Designing a minibinder against a sensor histidine kinase

The surface covered by the binder consisted of an exposed β-strand edge and the helix lying beside it. The target was a sensor histidine kinase from Actinomycetes, possibly just one domain of it, and the binder was a 73-residue miniprotein.

Target sequence: MPRVNLGYETALYFCVTEALANAAKHASATRVDVRVHVDGPWVVAEVEDDGVGGAHLGKGTGLAGLDRRLAGLGGHLTVTSPQGGPTVIRAEVPCVS

Starting binder sequence: PPPPADPLEEMTIDIELLLQAAAAKTPEERARILEELASRFRVSRRGGPLAARRRRRFAGILEQTVRDLAARQ

Co-folded model of the target and the binder:
């Protein structure tokens, strides 16, 4: 793992955990793929499920609260979830030395 | 091979197994299912000791997810 502030890293993995939980409960998915990689100044986690899509960062999801906290740390959380799937939840935090 | 980037860490999670772990009645059963889920974790083997640390991190993510799912049931 490249250099990331400890609090940012914790927030990133909480987002992954919550995204997995949501996929298991709401996506009609059979499997989920998690990938972690570096994209320029970012450490990125992507959580992709093979469900039916239609997911969002609406109220009542744990991801909405984490999105706000992630943004406060300079990170970003996005959801790409077209009808019919797949759903990809992408969390990114800055690398720091 | 869908993503063009080389991931540092990758895991494929079977949702039925994940839900079975959350519903497990004993700690031994839950641990067995978590080990099976973790066996599908892939990380660059060039890392040596780093690979073992990455596997432990993803095992922790699985355990936390299962705990969260069990608490919601």
């Amino acid at each position: 793992m490249p250099r990331v502030n400890l609090g940012y890293e914790t927030a990133l993995y909480f987002c992954v955990t919550e995204a997995l939980a949501n996929a298991a409960k709401h996506a009609s998915a059979t499997r989920v793929d998690v990938r972690v990689h570096v994209d320029g100044p970012w450490v990125v986690a992507e959580v992709e499920d093979d469900g039916v899509g239609g997911a969002h960062l609406g109220k009542g999801t744990g991801l909405a609260g984490l999105d706000r906290r992630l943004a406060g740390l300079g990170g970003h959380l996005t959801v790409t979830s077209p009808q019919g799937g797949p759903t990809v939840i992408r969390a990114e935090v800055p690398c720091v030395s | 091979p869908p993503p063009p980037a080389d991931p540092l860490e990758e895991m494929t999670i079977d949702i039925e197994l994940l839900l079975q772990a959350a519903a497990a009645k004993t700690p031994e059963e839950r641990a067995r299912i978590l080990e099976e889920l973790a066996s599908r974790f892939r990380v660059s083997r060039r890392g040596g000791p780093l690979a073992a640390r990455r596997r432990r991190r993803f095992a922790g993510i699985l355990e936390q997810t299962v705990r969260d799912l069990a608490a919601r049931q």

All structures and binding effects described here came from computation, and none was measured.

In the starting model, the binder's strand paired with the target's, with Leu8, Glu9, Met11 and Ile13 making backbone hydrogen bonds to target Val36, Val34 and Val32. Binder Ile15 began the first helix, and the third helix lay across target Tyr13, Val16, Leu20, Ala24 and Lys25. Each mutant was made from the best design so far, called the baseline, and compared with it.

The first mutant had glutamate in place of binder Asp14, which only grazed target Thr30. The predicted loss was large, and no reliable binding pose emerged. Since the charge was unchanged, side-chain length or shape may have mattered at this junction of strand and helix.

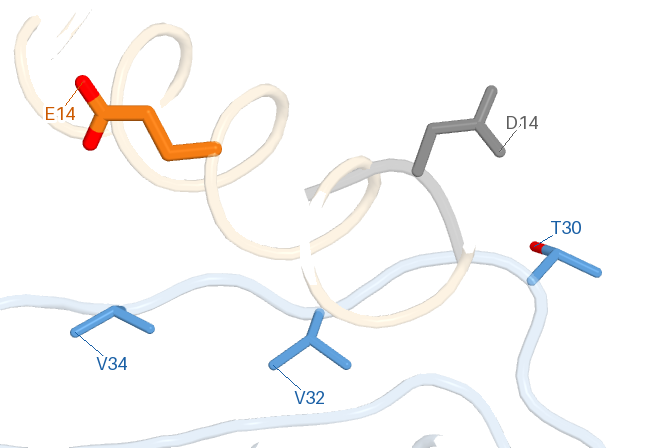
Glutamate in place of Asp14, laid onto the baseline pose near target Thr30, Val32 and Val34, with the old side chain gray, the new one orange and target residues blue. Throughout, dashed lines are the polar contacts of just the one model drawn; the text follows the consensus of the predictions, so the two can differ.

Next came proline in place of binder Leu18 and valine in place of Leu69. Leu18 had brushed target Ala24, while Leu69 rested against Ala24 and Lys25. The modelled interface deteriorated sharply, leaving no trustworthy pose. Proline can break a helix, and valine is shorter and less helix-friendly than leucine, so either could have been responsible.

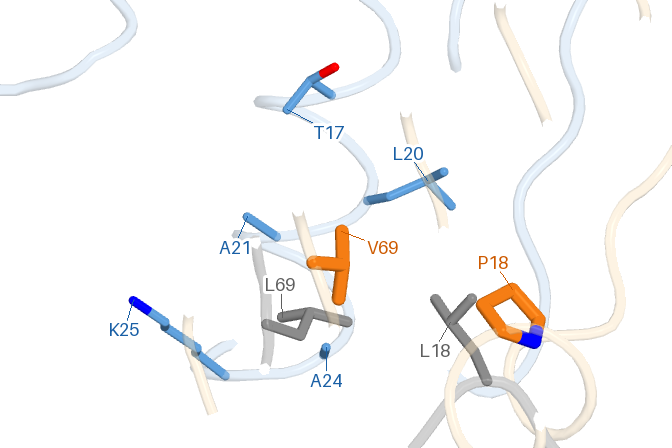
Proline in place of Leu18 and valine in place of Leu69, with target Leu20, Ala24 and Lys25.

Tryptophan in place of binder Asp14 altered the residue at the fringe of target Thr30 again. A large predicted loss followed, with no dependable pose. The bulky ring may have been incompatible with the backbone turn into the first helix.

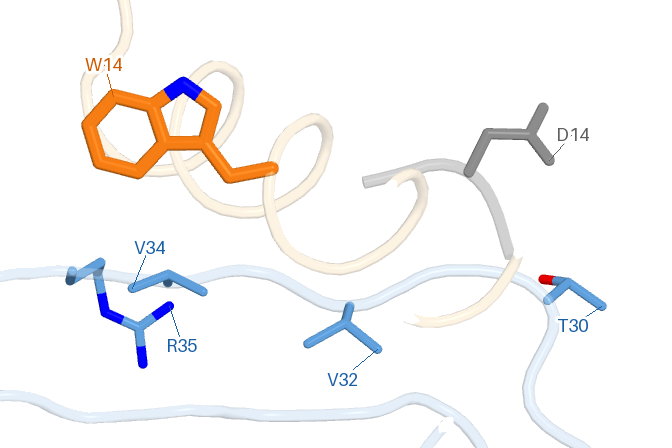
Tryptophan in place of Asp14, laid onto the baseline pose near target Thr30, Val32 and Val34.

Another mutant combined valine in place of binder Pro7 with leucine in place of Gln64. Pro7 had skimmed target Val36 and His37, and Gln64 had no lasting contact. Predicted binding was essentially unchanged. Val7 lay against target Arg35, and Leu64 found no steady partner. Binder Asp6 gained a backbone hydrogen bond to target Val38 and binder Leu8 met target Val36, but binder Ile61 left target Val16, so the changes may have cancelled.

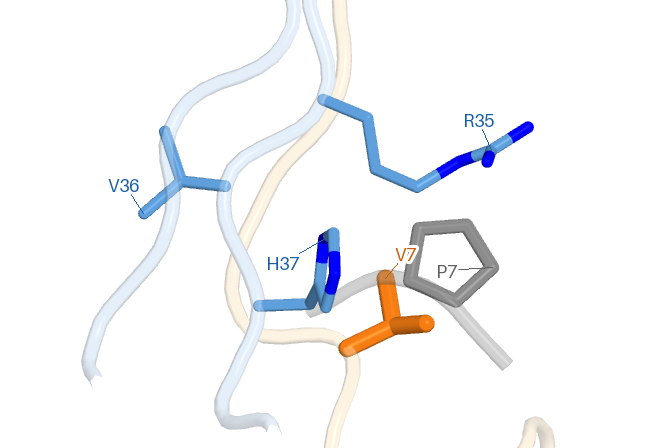
Valine in place of Pro7, with target Arg35, Val36 and His37.

Isoleucine in place of binder Pro7 was then tried alone, at the same light contact with target Val36 and His37. The modelled interface held level. Ile7 settled against His37, but this loop position was probably too peripheral for extra packing to count.

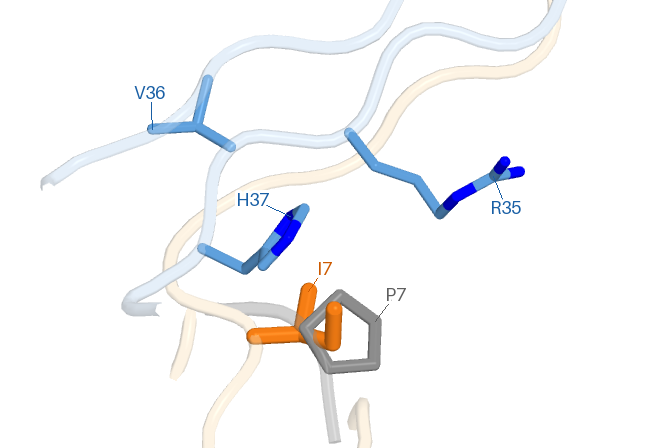
Isoleucine in place of Pro7, with target Arg35, Val36 and His37.

The following substitution put threonine in place of binder Asp14, beside target Thr30. It brought a large predicted loss, and the binder could not be placed with confidence. Threonine is small and polar, so those properties were evidently insufficient; its branch next to the backbone may have suited the junction poorly.

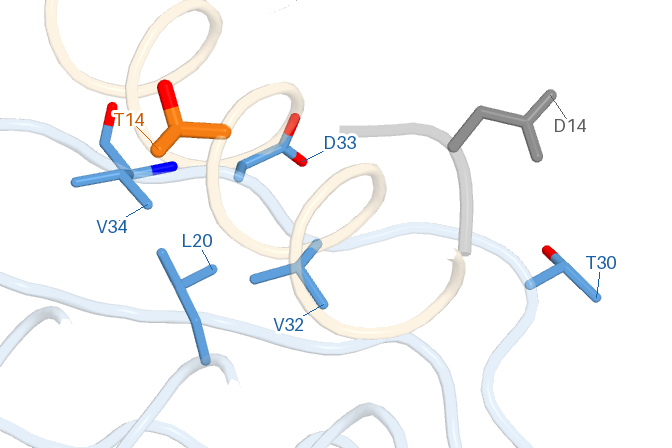
Threonine in place of Asp14, laid onto the baseline pose near target Thr30, Val32 and Asp33.

Leucine in place of binder Met11 changed a residue whose backbone hydrogen-bonded to target Val34. There was no appreciable predicted gain or loss. Leu11 kept the bond, which belongs to the main chain and can survive a conservative side-chain exchange.

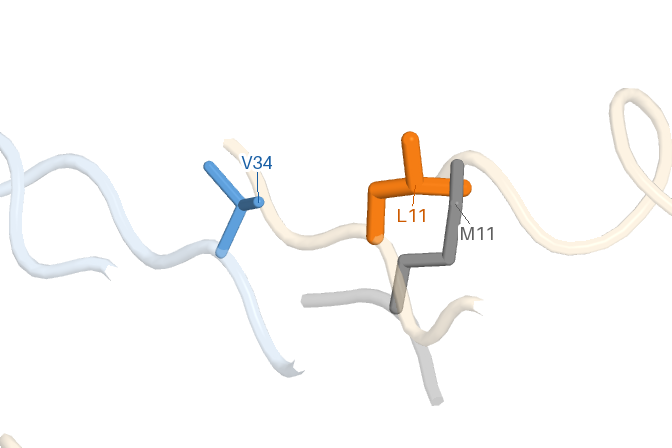
Leucine in place of Met11, with target Val34.

Near the binder's N-terminus, tryptophan was put in place of Pro3, which had no persistent target contact. Predicted binding stayed where it was. Trp3 did lie against target Arg35, a common pairing for an aromatic ring, but tying down a loose tail may have cost as much as the contact offered.

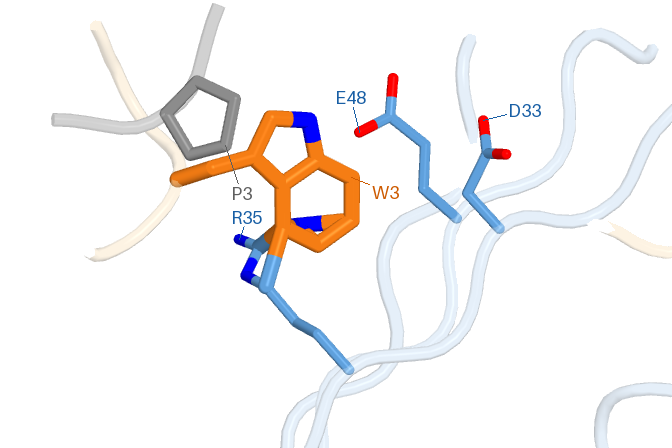
Tryptophan in place of Pro3, with target Asp33, Arg35 and Glu48.

Alanine in place of binder Asp6 was paired with glutamate in place of Ile15. Asp6 had only glanced off target His37, whereas Ile15 nestled among Ala24, Ala29, Thr30, Arg31 and Val32 and made a backbone hydrogen bond to Thr30. The modelled interface deteriorated severely, and no credible pose remained. Forcing a charge into the niche of a hydrophobic side chain was the likelier cause, although the substitutions were not separated.

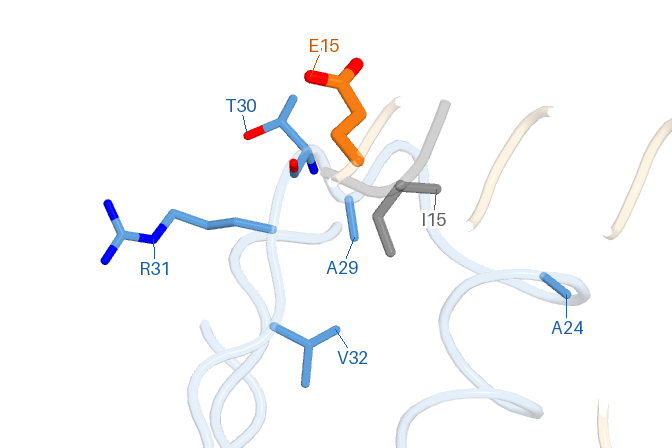
Glutamate in place of Ile15, with target Ala24, Ala29, Thr30, Arg31 and Val32.

With asparagine in place of binder Asp14, the light contact with target Thr30 was varied once more. The prediction was about level with the baseline. Asn14 grazed Thr30 just as aspartate had. Taken with glutamate, tryptophan and threonine, this suggested that shape mattered more than charge: aspartate and asparagine share a short side chain ending in a flat polar group, which may have supported the turn into the helix.

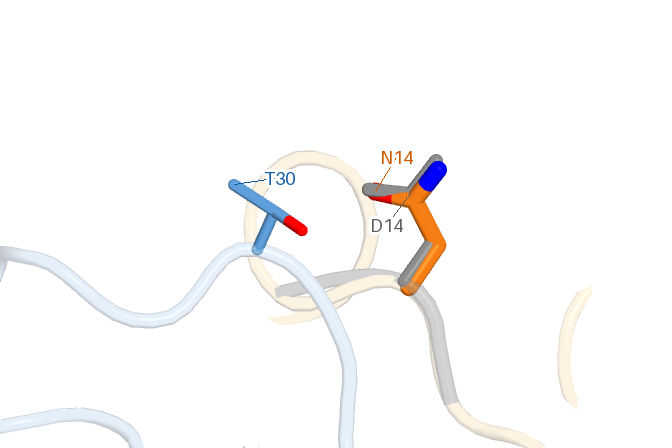
Asparagine in place of Asp14, with target Thr30.

The binder's third helix then received leucine in place of Ile61 and phenylalanine in place of Leu69. Ile61 had lain on target Tyr13 and Val16, and Leu69 on Ala24 and Lys25. The result was a predicted loss. Leu61 kept its partners, but Phe69 held only Ala24. Although binder Leu8 gained target Val36, binder Phe58 and Thr65 lost target Val34 and Leu20, respectively. The altered side chains may together have unseated the helix.

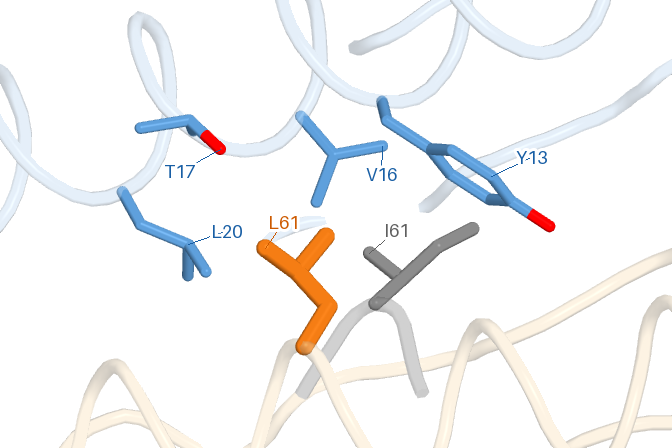
Leucine in place of Ile61, with target Tyr13, Val16, Thr17 and Leu20.

Glutamine in place of binder Pro3 revisited a position without a steady partner. The modelled interface neither improved nor deteriorated. Gln3 also made no lasting contact, consistent with a tail that contributed little.

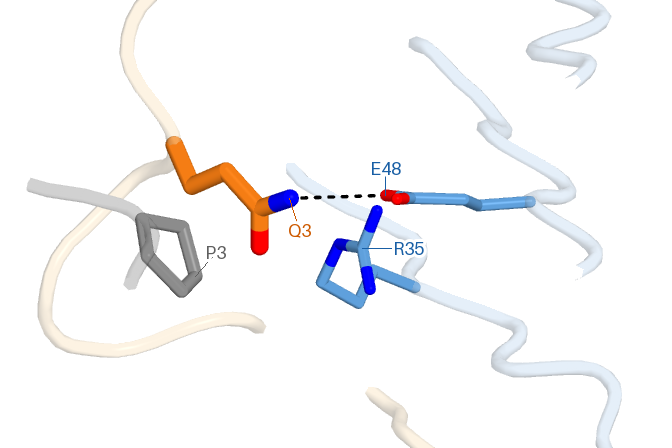
Glutamine in place of Pro3, with target Arg35 and Glu48.

Histidine in place of binder Asp6 removed a carboxylate that had just reached target His37. The predicted effect was negligible. His6 had no regular contact with the target, suggesting that the original one was dispensable.

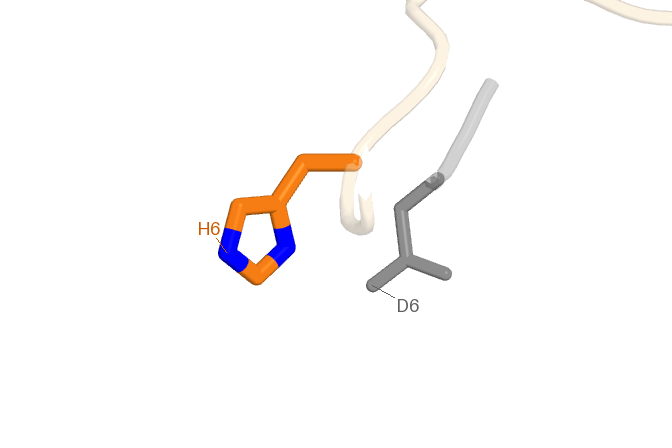
Histidine in place of Asp6, with no target residue close enough to be drawn.

In the binder's strand, phenylalanine in place of Glu9 came with serine in place of Glu10. Glu9 had hydrogen-bonded to target Tyr13, rested on Val36 and paired with that valine's backbone; Glu10 had brushed Val34 and Arg35. The predicted gain was large, and this mutant became the baseline. Phe9 gave up the bond to Tyr13 but kept both interactions with Val36, while Ser10 lay against Arg35. Binder Met11 gained packing on target Val34, and binder Phe58 took over target Val16 from Ile61. An aromatic ring plausibly suited this largely nonpolar patch better than a carboxylate, which is costly to strip of water, but neither substitution was tested alone.

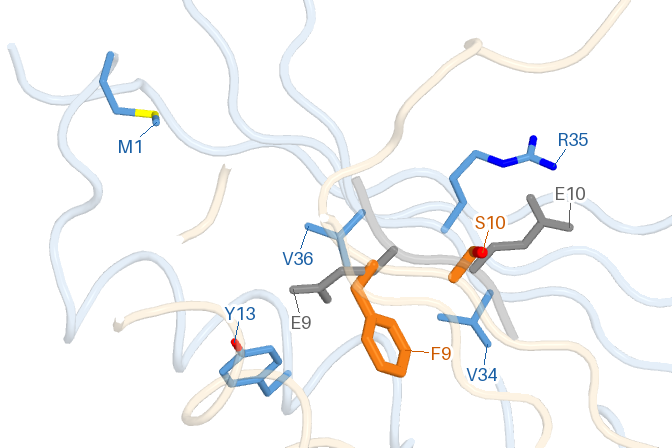
Phenylalanine in place of Glu9 and serine in place of Glu10, with target Tyr13, Val34, Arg35 and Val36.

With Phe9 and Ser10 carried forward, methionine was put in place of binder Leu50, which had no stable target contact. Predicted binding scarcely moved. Met50 just reached target Glu9, probably too lightly to matter.

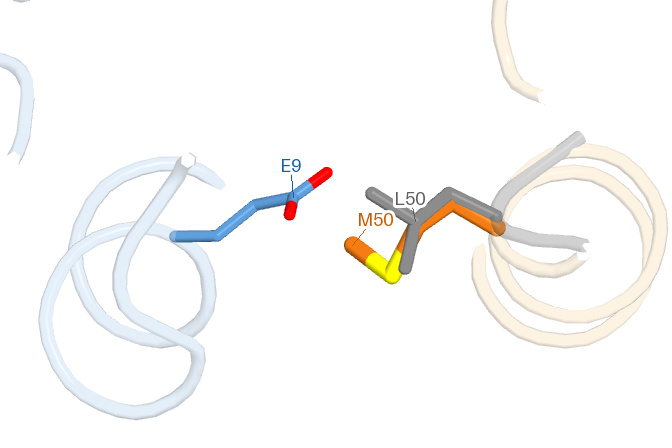
Methionine in place of Leu50, with target Glu9.

Methionine in place of binder Phe58 replaced a ring that by now touched target Tyr13, Val16, Val34 and Val36. The modelled interface improved, making this the new baseline. Met58 kept all those partners except Val36, and binder Met11 lost its packing on target Val34. However, binder Leu8, Phe9 and Ile61 gained target Val38, Tyr13 and Val16, respectively. A slimmer, flexible side chain may have let its neighbors settle more closely between the target's helix and strand.

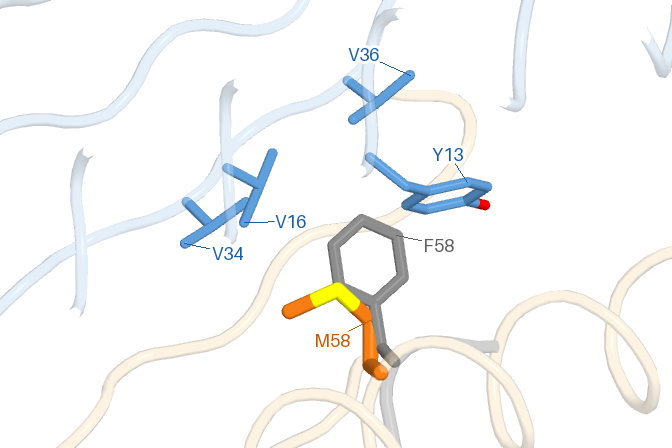
Methionine in place of Phe58, with target Tyr13, Val16, Val34 and Val36.

On the baseline carrying Phe9, Ser10 and Met58, asparagine in place of binder Asp6 was combined with isoleucine in place of Met11. Asp6 no longer had a steady contact, and Met11 made its backbone bond to target Val34. A predicted loss resulted. Asn6 remained unengaged, while Ile11 kept the bond and added packing on Val34. Yet binder Met58 lost target Tyr13 and Val34, and binder Ile61 lost target Val16. Isoleucine, which branches nearer the backbone than methionine or leucine, may have crowded the third helix, though its effect was not isolated.

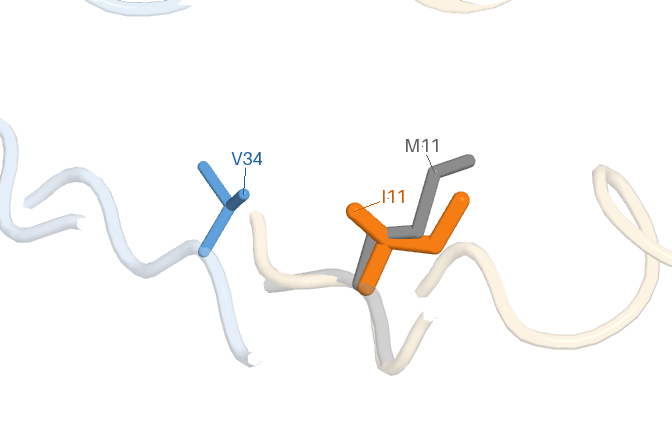
Isoleucine in place of Met11, with target Val34.

Valine in place of binder Thr65 was tried with glutamate in place of Asp68. Thr65 had rested on target Leu20, and Asp68 had no consistent partner. The modelled interface deteriorated greatly. Val65 touched target Thr17, Leu20 and Ala21, and binder Met11 regained packing on target Val34, but Glu68 approached the like-charged target Glu18. Binder Met58 also lost target Tyr13, Val16 and Val34. Charge repulsion, a shift of the helix, or both could have outweighed the added packing.

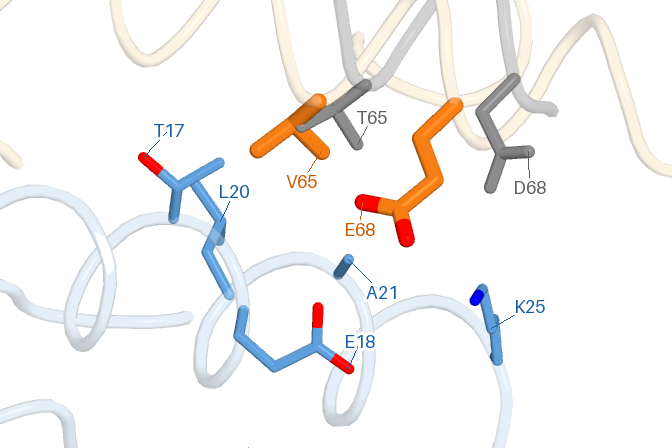
Valine in place of Thr65 and glutamate in place of Asp68, with target Thr17, Glu18, Leu20 and Ala21.

Isoleucine in place of binder Met11 was also paired with tyrosine in place of Arg54. Met11 had its backbone bond to target Val34, and Arg54 formed a salt bridge with target Glu9. This gave a large predicted loss. Ile11 again kept the bond and added packing, while Tyr54 hydrogen-bonded to target Glu9 and lay against it, Tyr13 and Val36. Binder Arg53 left target Leu6 to take over the salt bridge, and binder Leu50 met target Met1. Meanwhile, binder Leu8 lost its packing on target Val36, and binder Phe9 left target Tyr13. The tyrosine may have competed with the strand for this patch, but Ile11 could have shared the blame.

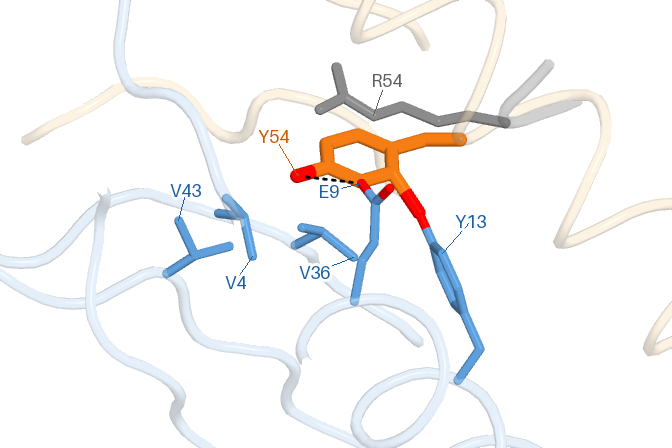
Tyrosine in place of Arg54, with target Glu9, Tyr13 and Val36.

The best design overall therefore had phenylalanine in place of Glu9, serine in place of Glu10 and methionine in place of Phe58. It showed a large predicted gain over the start, and its interface was modelled with confidence.

Final binder sequence: PPPPADPLFSMTIDIELLLQAAAAKTPEERARILEELASRFRVSRRGGPLAARRRRRMAGILEQTVRDLAARQ

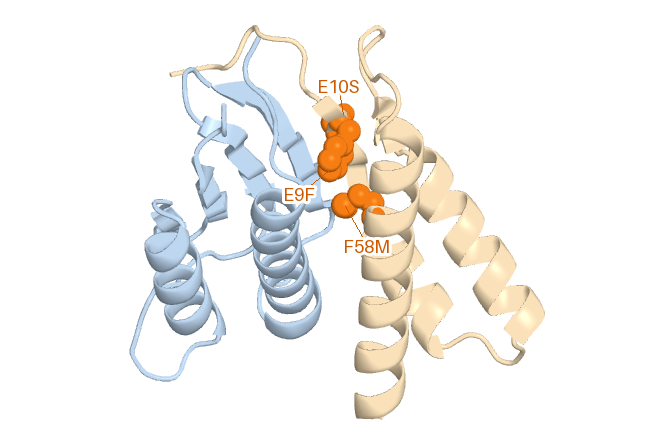
The final complex, with the target pale blue, the binder pale orange and the side chains that differ from the start as orange spheres.

For this target, the predictions favored a binder strand paired with target Val32, Val34 and Val36, backed by well-fitted hydrophobic side chains. On the binder, that meant Phe9, accompanied by a small Ser10, against target Tyr13 and Val36; a flexible Met58 against target Tyr13, Val16 and Val34; and Ile15 in the niche by target Ala24 and Val32. Binder position 14 accepted aspartate or asparagine, and position 11 methionine or leucine. The best model also retained binder Ile61, Thr65 and Leu69 along the target helix, with Arg54 opposite target Glu9.

The predictions argued against glutamate, threonine or tryptophan at binder position 14. Less certainly, because these came in pairs, they disfavored a charge at binder position 15, proline at 18, isoleucine at 11, tyrosine at 54, reshaping at 61, 65 or 69, and an acid reaching toward target Glu18. Added contacts from the binder's tail brought no predicted benefit, and extra packing elsewhere was best avoided when it displaced Phe9 or Met58 from the patch around target Tyr13.